# Fitting a nanobody to an ASCH domain, side chain by side chain

A surface that mixes greasy and polar groups poses an awkward problem: a binder has to cover the hydrocarbon without stranding a charge or a hydrogen-bonding group away from water. The site here, on an ASCH domain-containing protein from Bacteria candidate phyla, was such a surface, with aromatic rings close to a histidine, a glutamate and a glutamine. All structures and outcomes below are computed predictions, untested by experiment.

Target sequence: MKTIYFTVGEPYKSLILQGKKTVEGRLCKGKFSELQVGDFLQFQDTGECLEIIALTHYPSFKAMLENEGLKHTLPGITEIDHGREVYYQFYTPEEEKTFGVLAISIRLKTT

Starting nanobody: DVQLQASGGGSVQAGGSLRLSCVASQNISDFIFIGWYRQVPGSQRERVALIIDGIILYAGSVEGRFTISRDNAKNSIYLQMNNLKPEDSAVYYCRALTGGSYWGQGTQVTVSS

Computed backbone of the complex, before any changes:
Amino acid sequence: MKTIYFTVGEPYKSLILQGKKTVEGRLCKGKFSELQVGDFLQFQDTGECLEIIALTHYPSFKAMLENEGLKHTLPGITEIDHGREVYYQFYTPEEEKTFGVLAISIRLKTT
Amino acid sequence: DVQLQASGGGSVQAGGSLRLSCVASQNISDFIFIGWYRQVPGSQRERVALIIDGIILYAGSVEGRFTISRDNAKNSIYLQMNNLKPEDSAVYYCRALTGGSYWGQGTQVTVSS
Repeated sequence: MKTIYFTVGEPYKSLILQGKKTVEGRLCKGKFSELQVGDFLQFQDTGECLEIIALTHYPSFKAMLENEGLKHTLPGITEIDHGREVYYQFYTPEEEKTFGVLAISIRLKTT
Repeated sequence: DVQLQASGGGSVQAGGSLRLSCVASQNISDFIFIGWYRQVPGSQRERVALIIDGIILYAGSVEGRFTISRDNAKNSIYLQMNNLKPEDSAVYYCRALTGGSYWGQGTQVTVSS
């Protein structure tokens, strides 16, 4: 089991901590391509620890948003195309095609 | 629904500075993203500067010259534009995403050589 440090900005960090956002979406590349169920994600800034309870691969963010649901991935967004636009601020469609998308199902680790 | 009011456009000589302001009708701390886009006639709107996920993204063509900032107490964002070039001439729009997508009215920036 390993712990991967990462960052998530507001409002999504608070939504994760409240249990409202339960799926984190990333390109399946770098440190995220090495994740396994039972690994942990830890906020680099404040140190809260999240247990990875499932990992699901998708060919696109659209497919992830449709199958996981906007309420679990991007709470507050009601249209898939707006959800895609959030991810495309950070990633290109070419990167999406090259690496694919990883849906990381998480819950706050109890101490 | 969110209303966005942009201001601060105008005419300026190349090398000059302008500061754009955008005031939102509600608390901006909960917005998914907020920032500035620009459009020249015949082209699509392009992202200039955006506050998203706790970080700031700039278009490469403006990085180092433009600075976006936020004042949550005033529900406002600003774009400080320094060392302006004729190619920065455009209509500048503020935009927010917070459940829906909202645009301000444009403000014209004109940079003469």

Numbering runs sequentially along each chain, with no antibody scheme. At the start, the nanobody's CDR1 touched target P11, Y12 and I77, and its CDR2 lay against G9, Q89 and F90. Framework R47 hydrogen-bonded to target Q89, while CDR3 reached E85 and H82. Every substitution below was made in the nanobody, on the running best of the moment.

## 1. L57→E

L57→E scored far below the starting design. The CDR2 leucine had rested against target Q89, and with glutamate there the complex could not be placed reliably. A carboxylate is costly to pull out of water, so it was probably a poor replacement for a nonpolar cover. The starting design remained the running best.

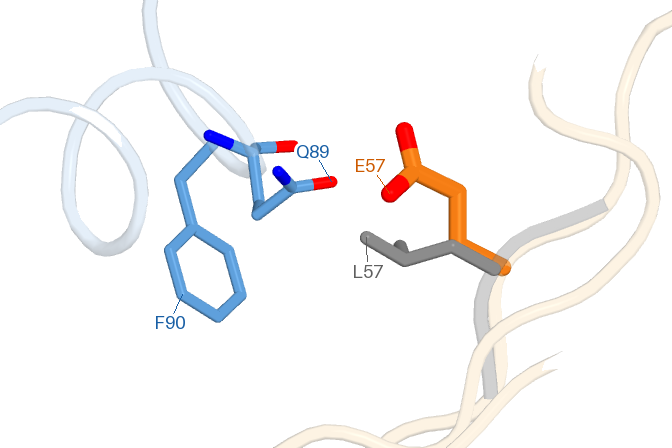
L57→E laid onto the earlier design's pose near target Q89 and F90, with the old side chain gray, the new one orange and target residues blue. Here and below, any dashes link polar atoms that lie close in one sampled model; the text counts only contacts that most of the models share.

## 2. F31→Y

F31→Y was predicted to diminish binding and was dropped. This CDR1 phenylalanine had only grazed target P11, yet adding a hydroxyl left the binding mode uncertain. So marginal a contact did not explain the result.

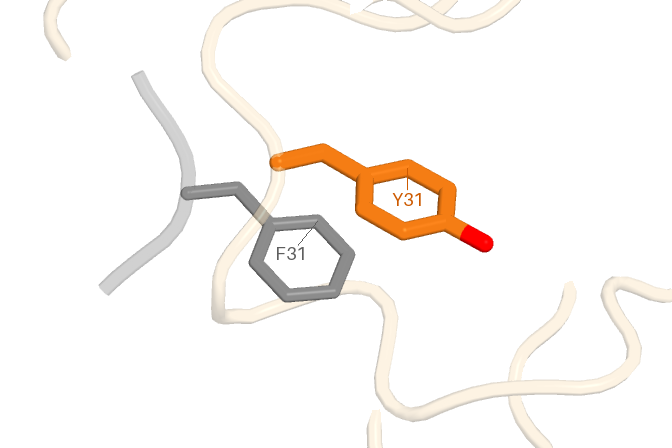
F31→Y, with no target residue close enough to be drawn.

## 3. S101→A

S101→A scored above the starting design and became the running best. Serine and alanine both sat against target H82, so this CDR3 contact survived without the hydroxyl. A methyl group may simply have suited the histidine ring better than a polar group with no evident partner.

Elsewhere, nanobody F33 came against target E85 and Y37 gained a hydrogen bond to Q89, while I55 lost touch with F90. Some of the benefit may have come from this resettling.

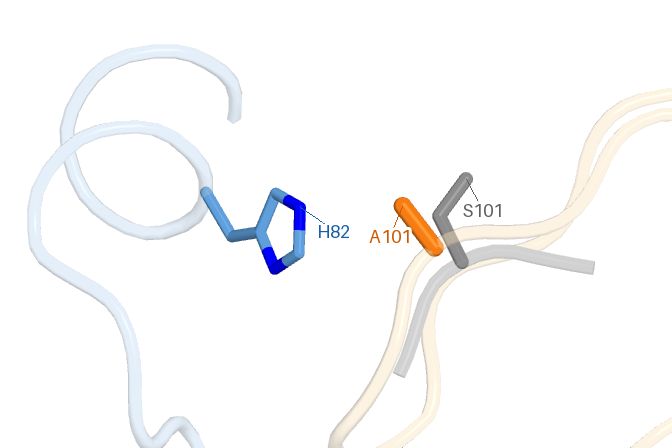
S101→A beside target H82.

## 4. L97→E + G99→Q + G100→T

The CDR3 combination L97→E + G99→Q + G100→T was predicted to destabilize the complex severely and was discarded. L97 had leaned on target H82, G99 had brushed the G76–T78 loop, and G100 had no lasting contact. The mutant had no dependable pose. Adding charge near target E85 and removing two flexible glycines were both plausible costs, but this mutant could not separate them.

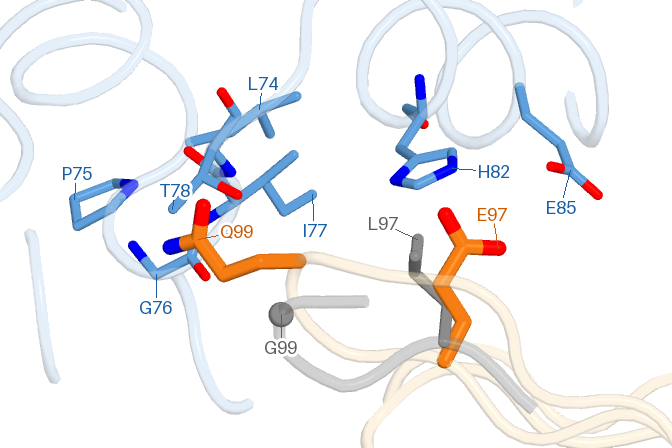
L97→E and G99→Q laid onto the earlier design's pose, with target L74–T78, H82 and E85.

## 5. G100→T

On its own, G100→T scored below the running best and was not kept. Threonine came just within reach of target T78 and H82, where glycine had made no consistent contact. Its β-branched side chain may have constrained the loop for little return. The drop was smaller than in mutant 4, suggesting that the other substitutions there had added to the damage.

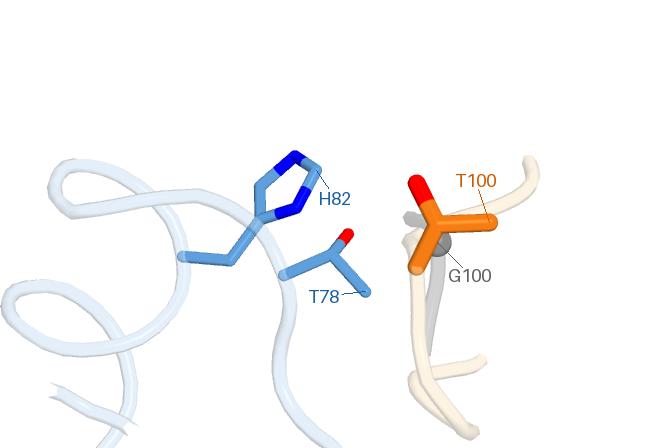
G100→T near target T78 and H82.

## 6. I32→L

I32→L was predicted to diminish binding sharply, so isoleucine stayed. In the running best, this CDR1 residue had nestled against target Y12 and I77; with leucine, no trustworthy arrangement emerged. The two residues are isomers that branch at different carbons, which points to shape mattering here beyond hydrophobicity.

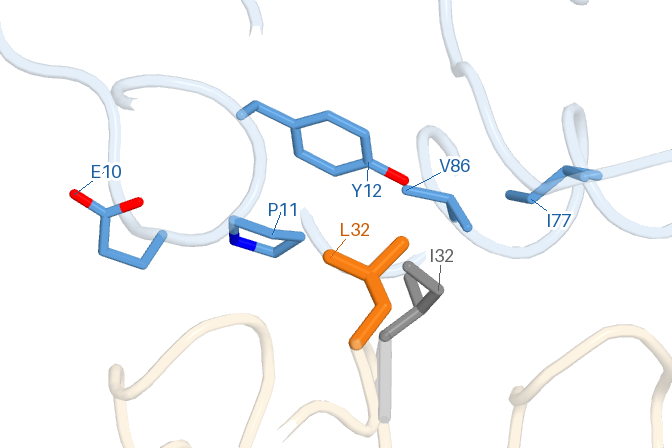
I32→L laid onto the earlier design's pose among target E10, P11, Y12, I77 and V86.

## 7. L50→R + R95→Y + G100→R

With L50→R + R95→Y + G100→R, the design scored far below the running best and was set aside. L50 in CDR2 had lain against target Q89, R95 in CDR3 had formed a salt bridge with E85, and G100 had lacked a regular partner.

No convincing pose was found. Tyrosine cannot form that ion pair, and the new arginines evidently did not make up for it, although no single substitution could be blamed.

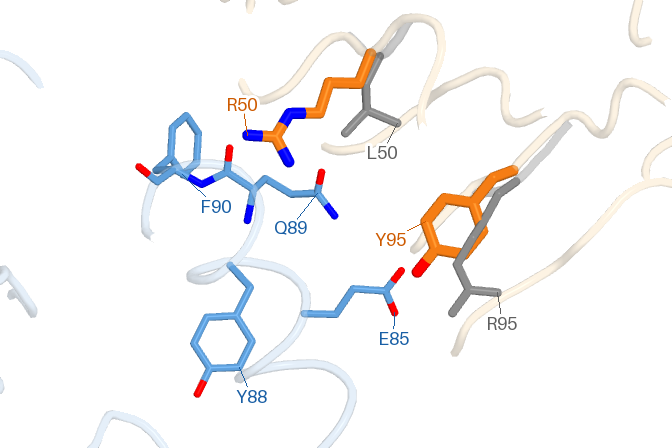
R95→Y and L50→R laid onto the earlier design's pose near target E85, Y88, Q89 and F90.

## 8. A101→K

A101→K was predicted to destabilize the complex greatly, and alanine was retained. Its methyl had fitted against target H82, whereas the lysine mutant could not be positioned with confidence. Target D81 and E85 were nearby, so a positive charge might have looked attractive. The long side chain probably lacked room, or paid too much to shed its water.

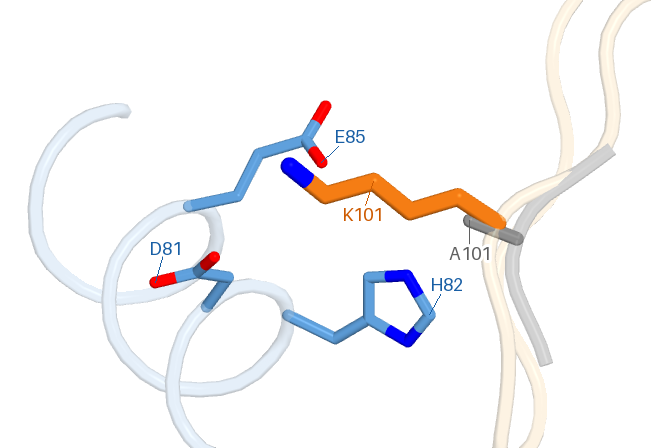
A101→K laid onto the earlier design's pose beside target D81, H82 and E85.

## 9. F33→V + I52→V + G100→L

F33→V + I52→V + G100→L scored well below the running best and went no further. F33 in CDR1 had covered target E85 and V86, I52 in CDR2 had met Q89 and F90, and G100 had been without a stable contact. The mutant's placement was unresolved. Both valines removed bulk facing the target helix and may have left gaps, though the leucine could also have contributed.

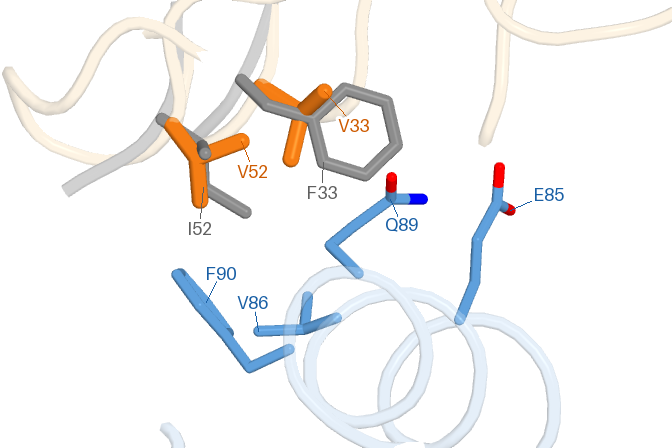
I52→V and F33→V laid onto the earlier design's pose, with target E85, V86, Q89 and F90.

## 10. R95→H

R95→H was predicted to diminish binding substantially and was rejected. Arginine had paired with target E85, and the histidine mutant gave no reliable pose. Histidine is shorter and mostly uncharged at neutral pH, so it probably supplied neither the reach nor the charge for a salt bridge. The same reasoning would apply to the tyrosine in mutant 7.

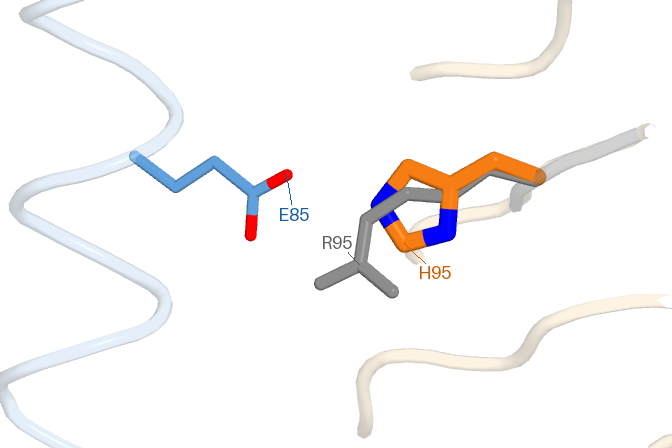
R95→H laid onto the earlier design's pose opposite target E85.

## 11. L97→N

L97→N scored far below the running best, which kept its leucine. That side chain had pressed against target H82, with I77 and V86 nearby; asparagine left the docking uncertain. The two are roughly alike in shape, so the likely problem was a polar amide in a spot suited to hydrocarbon. Glutamate in mutant 4 may have suffered similarly.

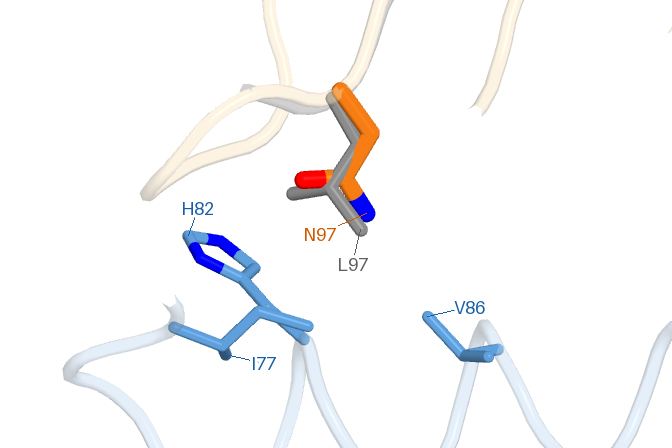
L97→N laid onto the earlier design's pose near target I77, H82 and V86.

## 12. F31→L + D53→F + G100→N

F31→L + D53→F + G100→N was predicted to stabilize the complex, and all three substitutions entered the running best. Neither phenylalanine nor leucine at position 31 held a steady contact. In CDR2, D53 had touched target G9 and F90, and phenylalanine extended that footprint to Y12 and V86, plausibly a better match for a largely nonpolar patch.

In CDR3, N100 formed a hydrogen bond to target H82 that glycine had not made. Neighbouring G99 gained a backbone-to-backbone hydrogen bond with target T78, while nanobody I32 lost contact with Y12. Positions 53 and 100 both offered reasonable explanations, but the gain belonged to the set.

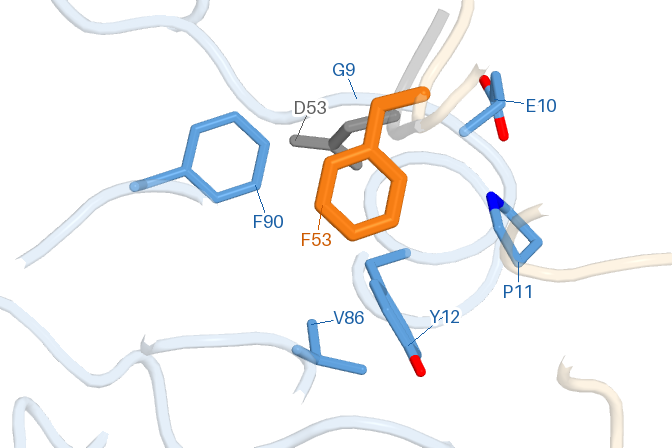
D53→F among target G9, E10, P11, Y12, V86 and F90.

## 13. F53→M

F53→M was predicted to boost binding further and was carried forward. Methionine kept the contacts with target G9, Y12 and F90 but gave up V86. Meanwhile, nanobody I32 regained target Y12 and I55 regained F90. A slimmer, flexible side chain may have filled the patch while letting its neighbours settle in, which a rigid ring had perhaps prevented.

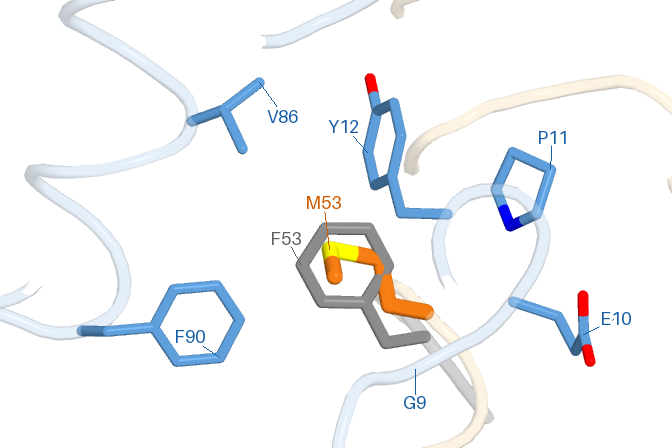
F53→M with target G9, E10, P11, Y12, V86 and F90.

## 14. N100→D

N100→D scored far below the new running best and was not adopted. Asparagine's hydrogen bond to target H82 disappeared, and aspartate found no steady partner. Nanobody G99 also lost its backbone bond to T78, F33 left E85, and M53 left G9. New contacts from I32 to target L74, F33 to Q89 and I52 to V86 did not compensate.

Aspartate matches asparagine in size but trades a hydrogen-bond donor for a negative charge. Either difference could have unsettled CDR3 beside a helix that carries acidic residues.

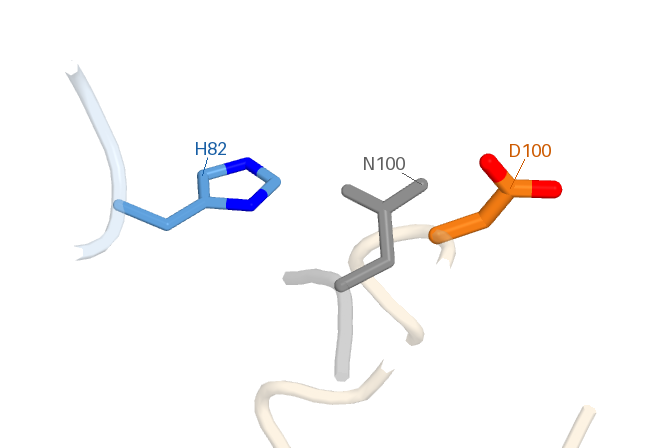
N100→D beside target H82.

## 15. I52→L

I52→L was predicted to destabilize the complex markedly, leaving the running best unchanged. Leucine touched target Q89 and F90 just as isoleucine had, so the contacts did not account for the loss. Moving the branch point may have spoiled the fine packing or the shape of CDR2.

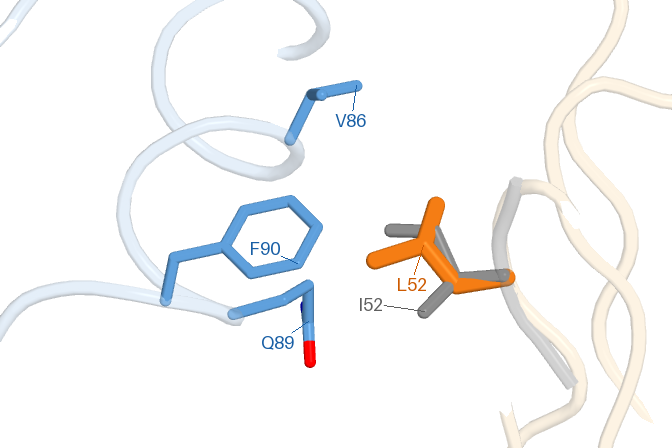
I52→L near target V86, Q89 and F90.

## 16. A101→F

A101→F scored far below the running best and was abandoned. The ring kept alanine's contact with target H82 and added E85, but nanobody F33 shifted from E85 to Q89. L97 gained target I77 and N100 gained a hydrogen bond to T78, while over in CDR2, I55 lost F90 and L57 lost Q89.

The extra bulk appeared to wedge the interface into a poorer fit. Together with the lysine result, this suggested that position 101 had little space to spare.

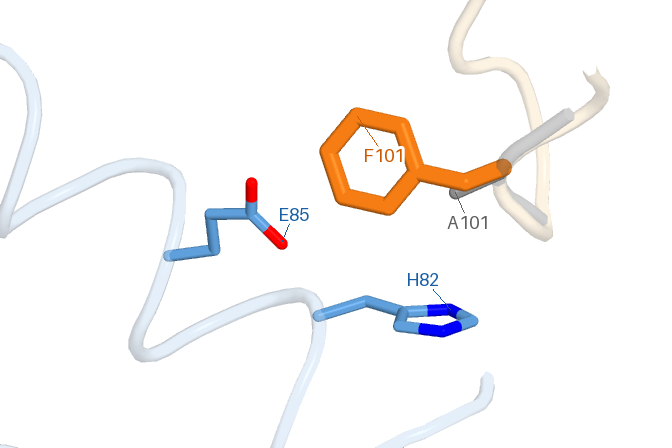
A101→F beside target H82 and E85.

## 17. I32→V + F33→T + L97→E

For I32→V + F33→T + L97→E, binding was predicted to diminish steeply, and none of the three was kept. I32 had contacted target P11 and Y12, F33 had lain over E85, and L97 had met H82. The mutant yielded no credible pose. All three substitutions removed nonpolar surface, and the change at 97 echoed mutants 4 and 11, but their individual shares were unknown.

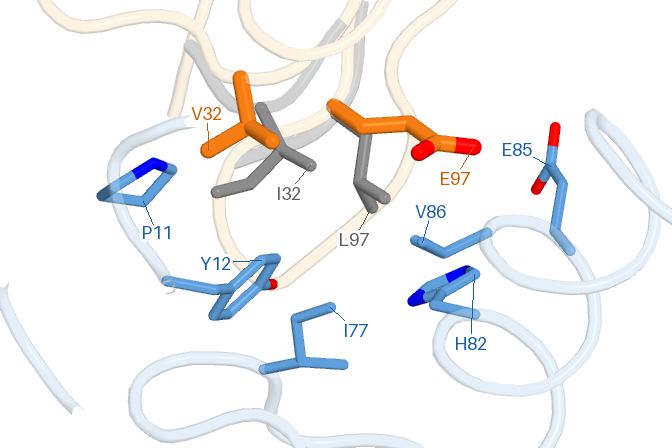
L97→E and I32→V laid onto the earlier design's pose, with target P11, Y12, I77, H82, E85 and V86.

## 18. M53→I + R95→Y + L97→I

M53→I + R95→Y + L97→I scored far below the running best and was discarded. The original residues had supplied, in order, the contacts with target G9, Y12 and F90, the salt bridge to E85, and the contact with H82. The mutant's binding mode was undetermined. Given mutant 10, losing the arginine could have been enough, so little could be concluded about either isoleucine.

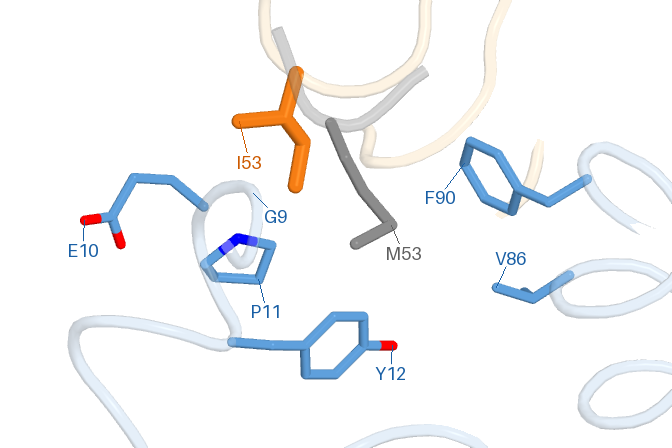
M53→I laid onto the earlier design's pose among target G9, E10, P11, Y12, V86 and F90.

## 19. M53→K

M53→K was predicted to destabilize the complex heavily, so methionine remained. It had filled the patch at target G9, Y12 and F90, while the lysine mutant could not be docked reliably. Lysine is also long and flexible, but its charged tip was probably costly to bury, and nearby target K13 may have repelled it.

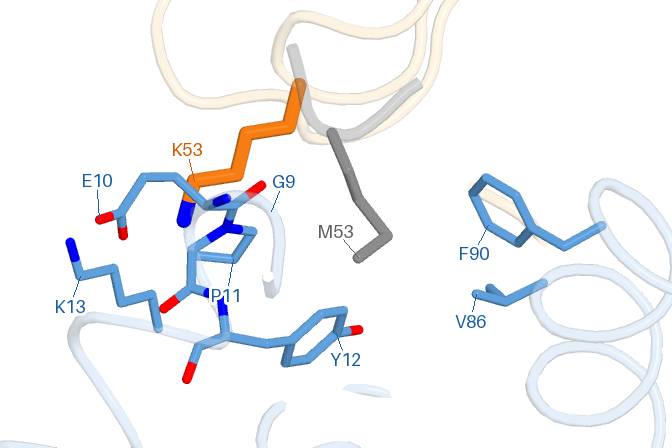
M53→K laid onto the earlier design's pose, with target G9–K13, V86 and F90.

## What the predictions favor at this site

The overall best was mutant 13, which carried F31→L + D53→M + G100→N + S101→A relative to the starting nanobody. It scored far above the start, and its interface was predicted with confidence.

Final nanobody: DVQLQASGGGSVQAGGSLRLSCVASQNISDLIFIGWYRQVPGSQRERVALIIMGIILYAGSVEGRFTISRDNAKNSIYLQMNNLKPEDSAVYYCRALTGNAYWGQGTQVTVSS

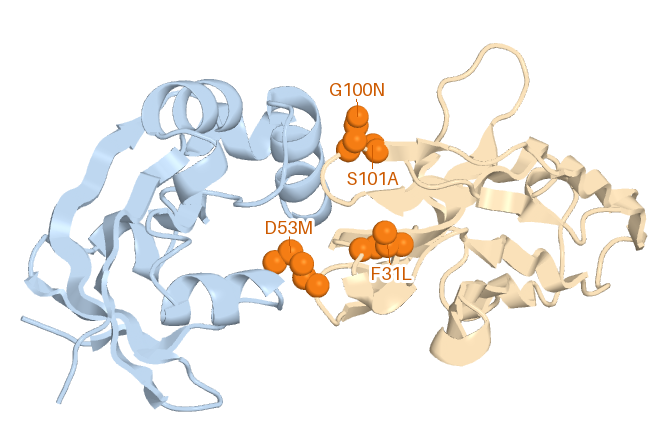
The whole final complex, with the target pale blue, the nanobody pale orange and side chains that differ from the start as orange spheres.

Over target G9, P11, Y12 and F90, the predictions favored nonpolar side chains of particular shapes: flexible methionine at nanobody position 53 and isoleucine at 32 and 52, with I55 alongside. Target Q89 was covered by nanobody L50, I52 and L57 and hydrogen-bonded by framework Y37 and R47, although those two framework residues were never varied. Target E85 was best served by a salt bridge from R95, with F33 lying beside it.

Around target H82, the favored arrangement was leucine at 97, a small alanine at 101 and a neutral, hydrogen-bonding asparagine at 100, while the backbone of G99 bonded to target T78.

The changes to avoid, by these predictions, were a charge at 53, 57 or 100 (lysine, glutamate and aspartate, respectively), a polar residue at 97, a large one at 101, and loss of the arginine at 95. Even swapping isoleucine for leucine at 32 or 52 was strongly disfavored, so shape appeared to matter as much as chemical class.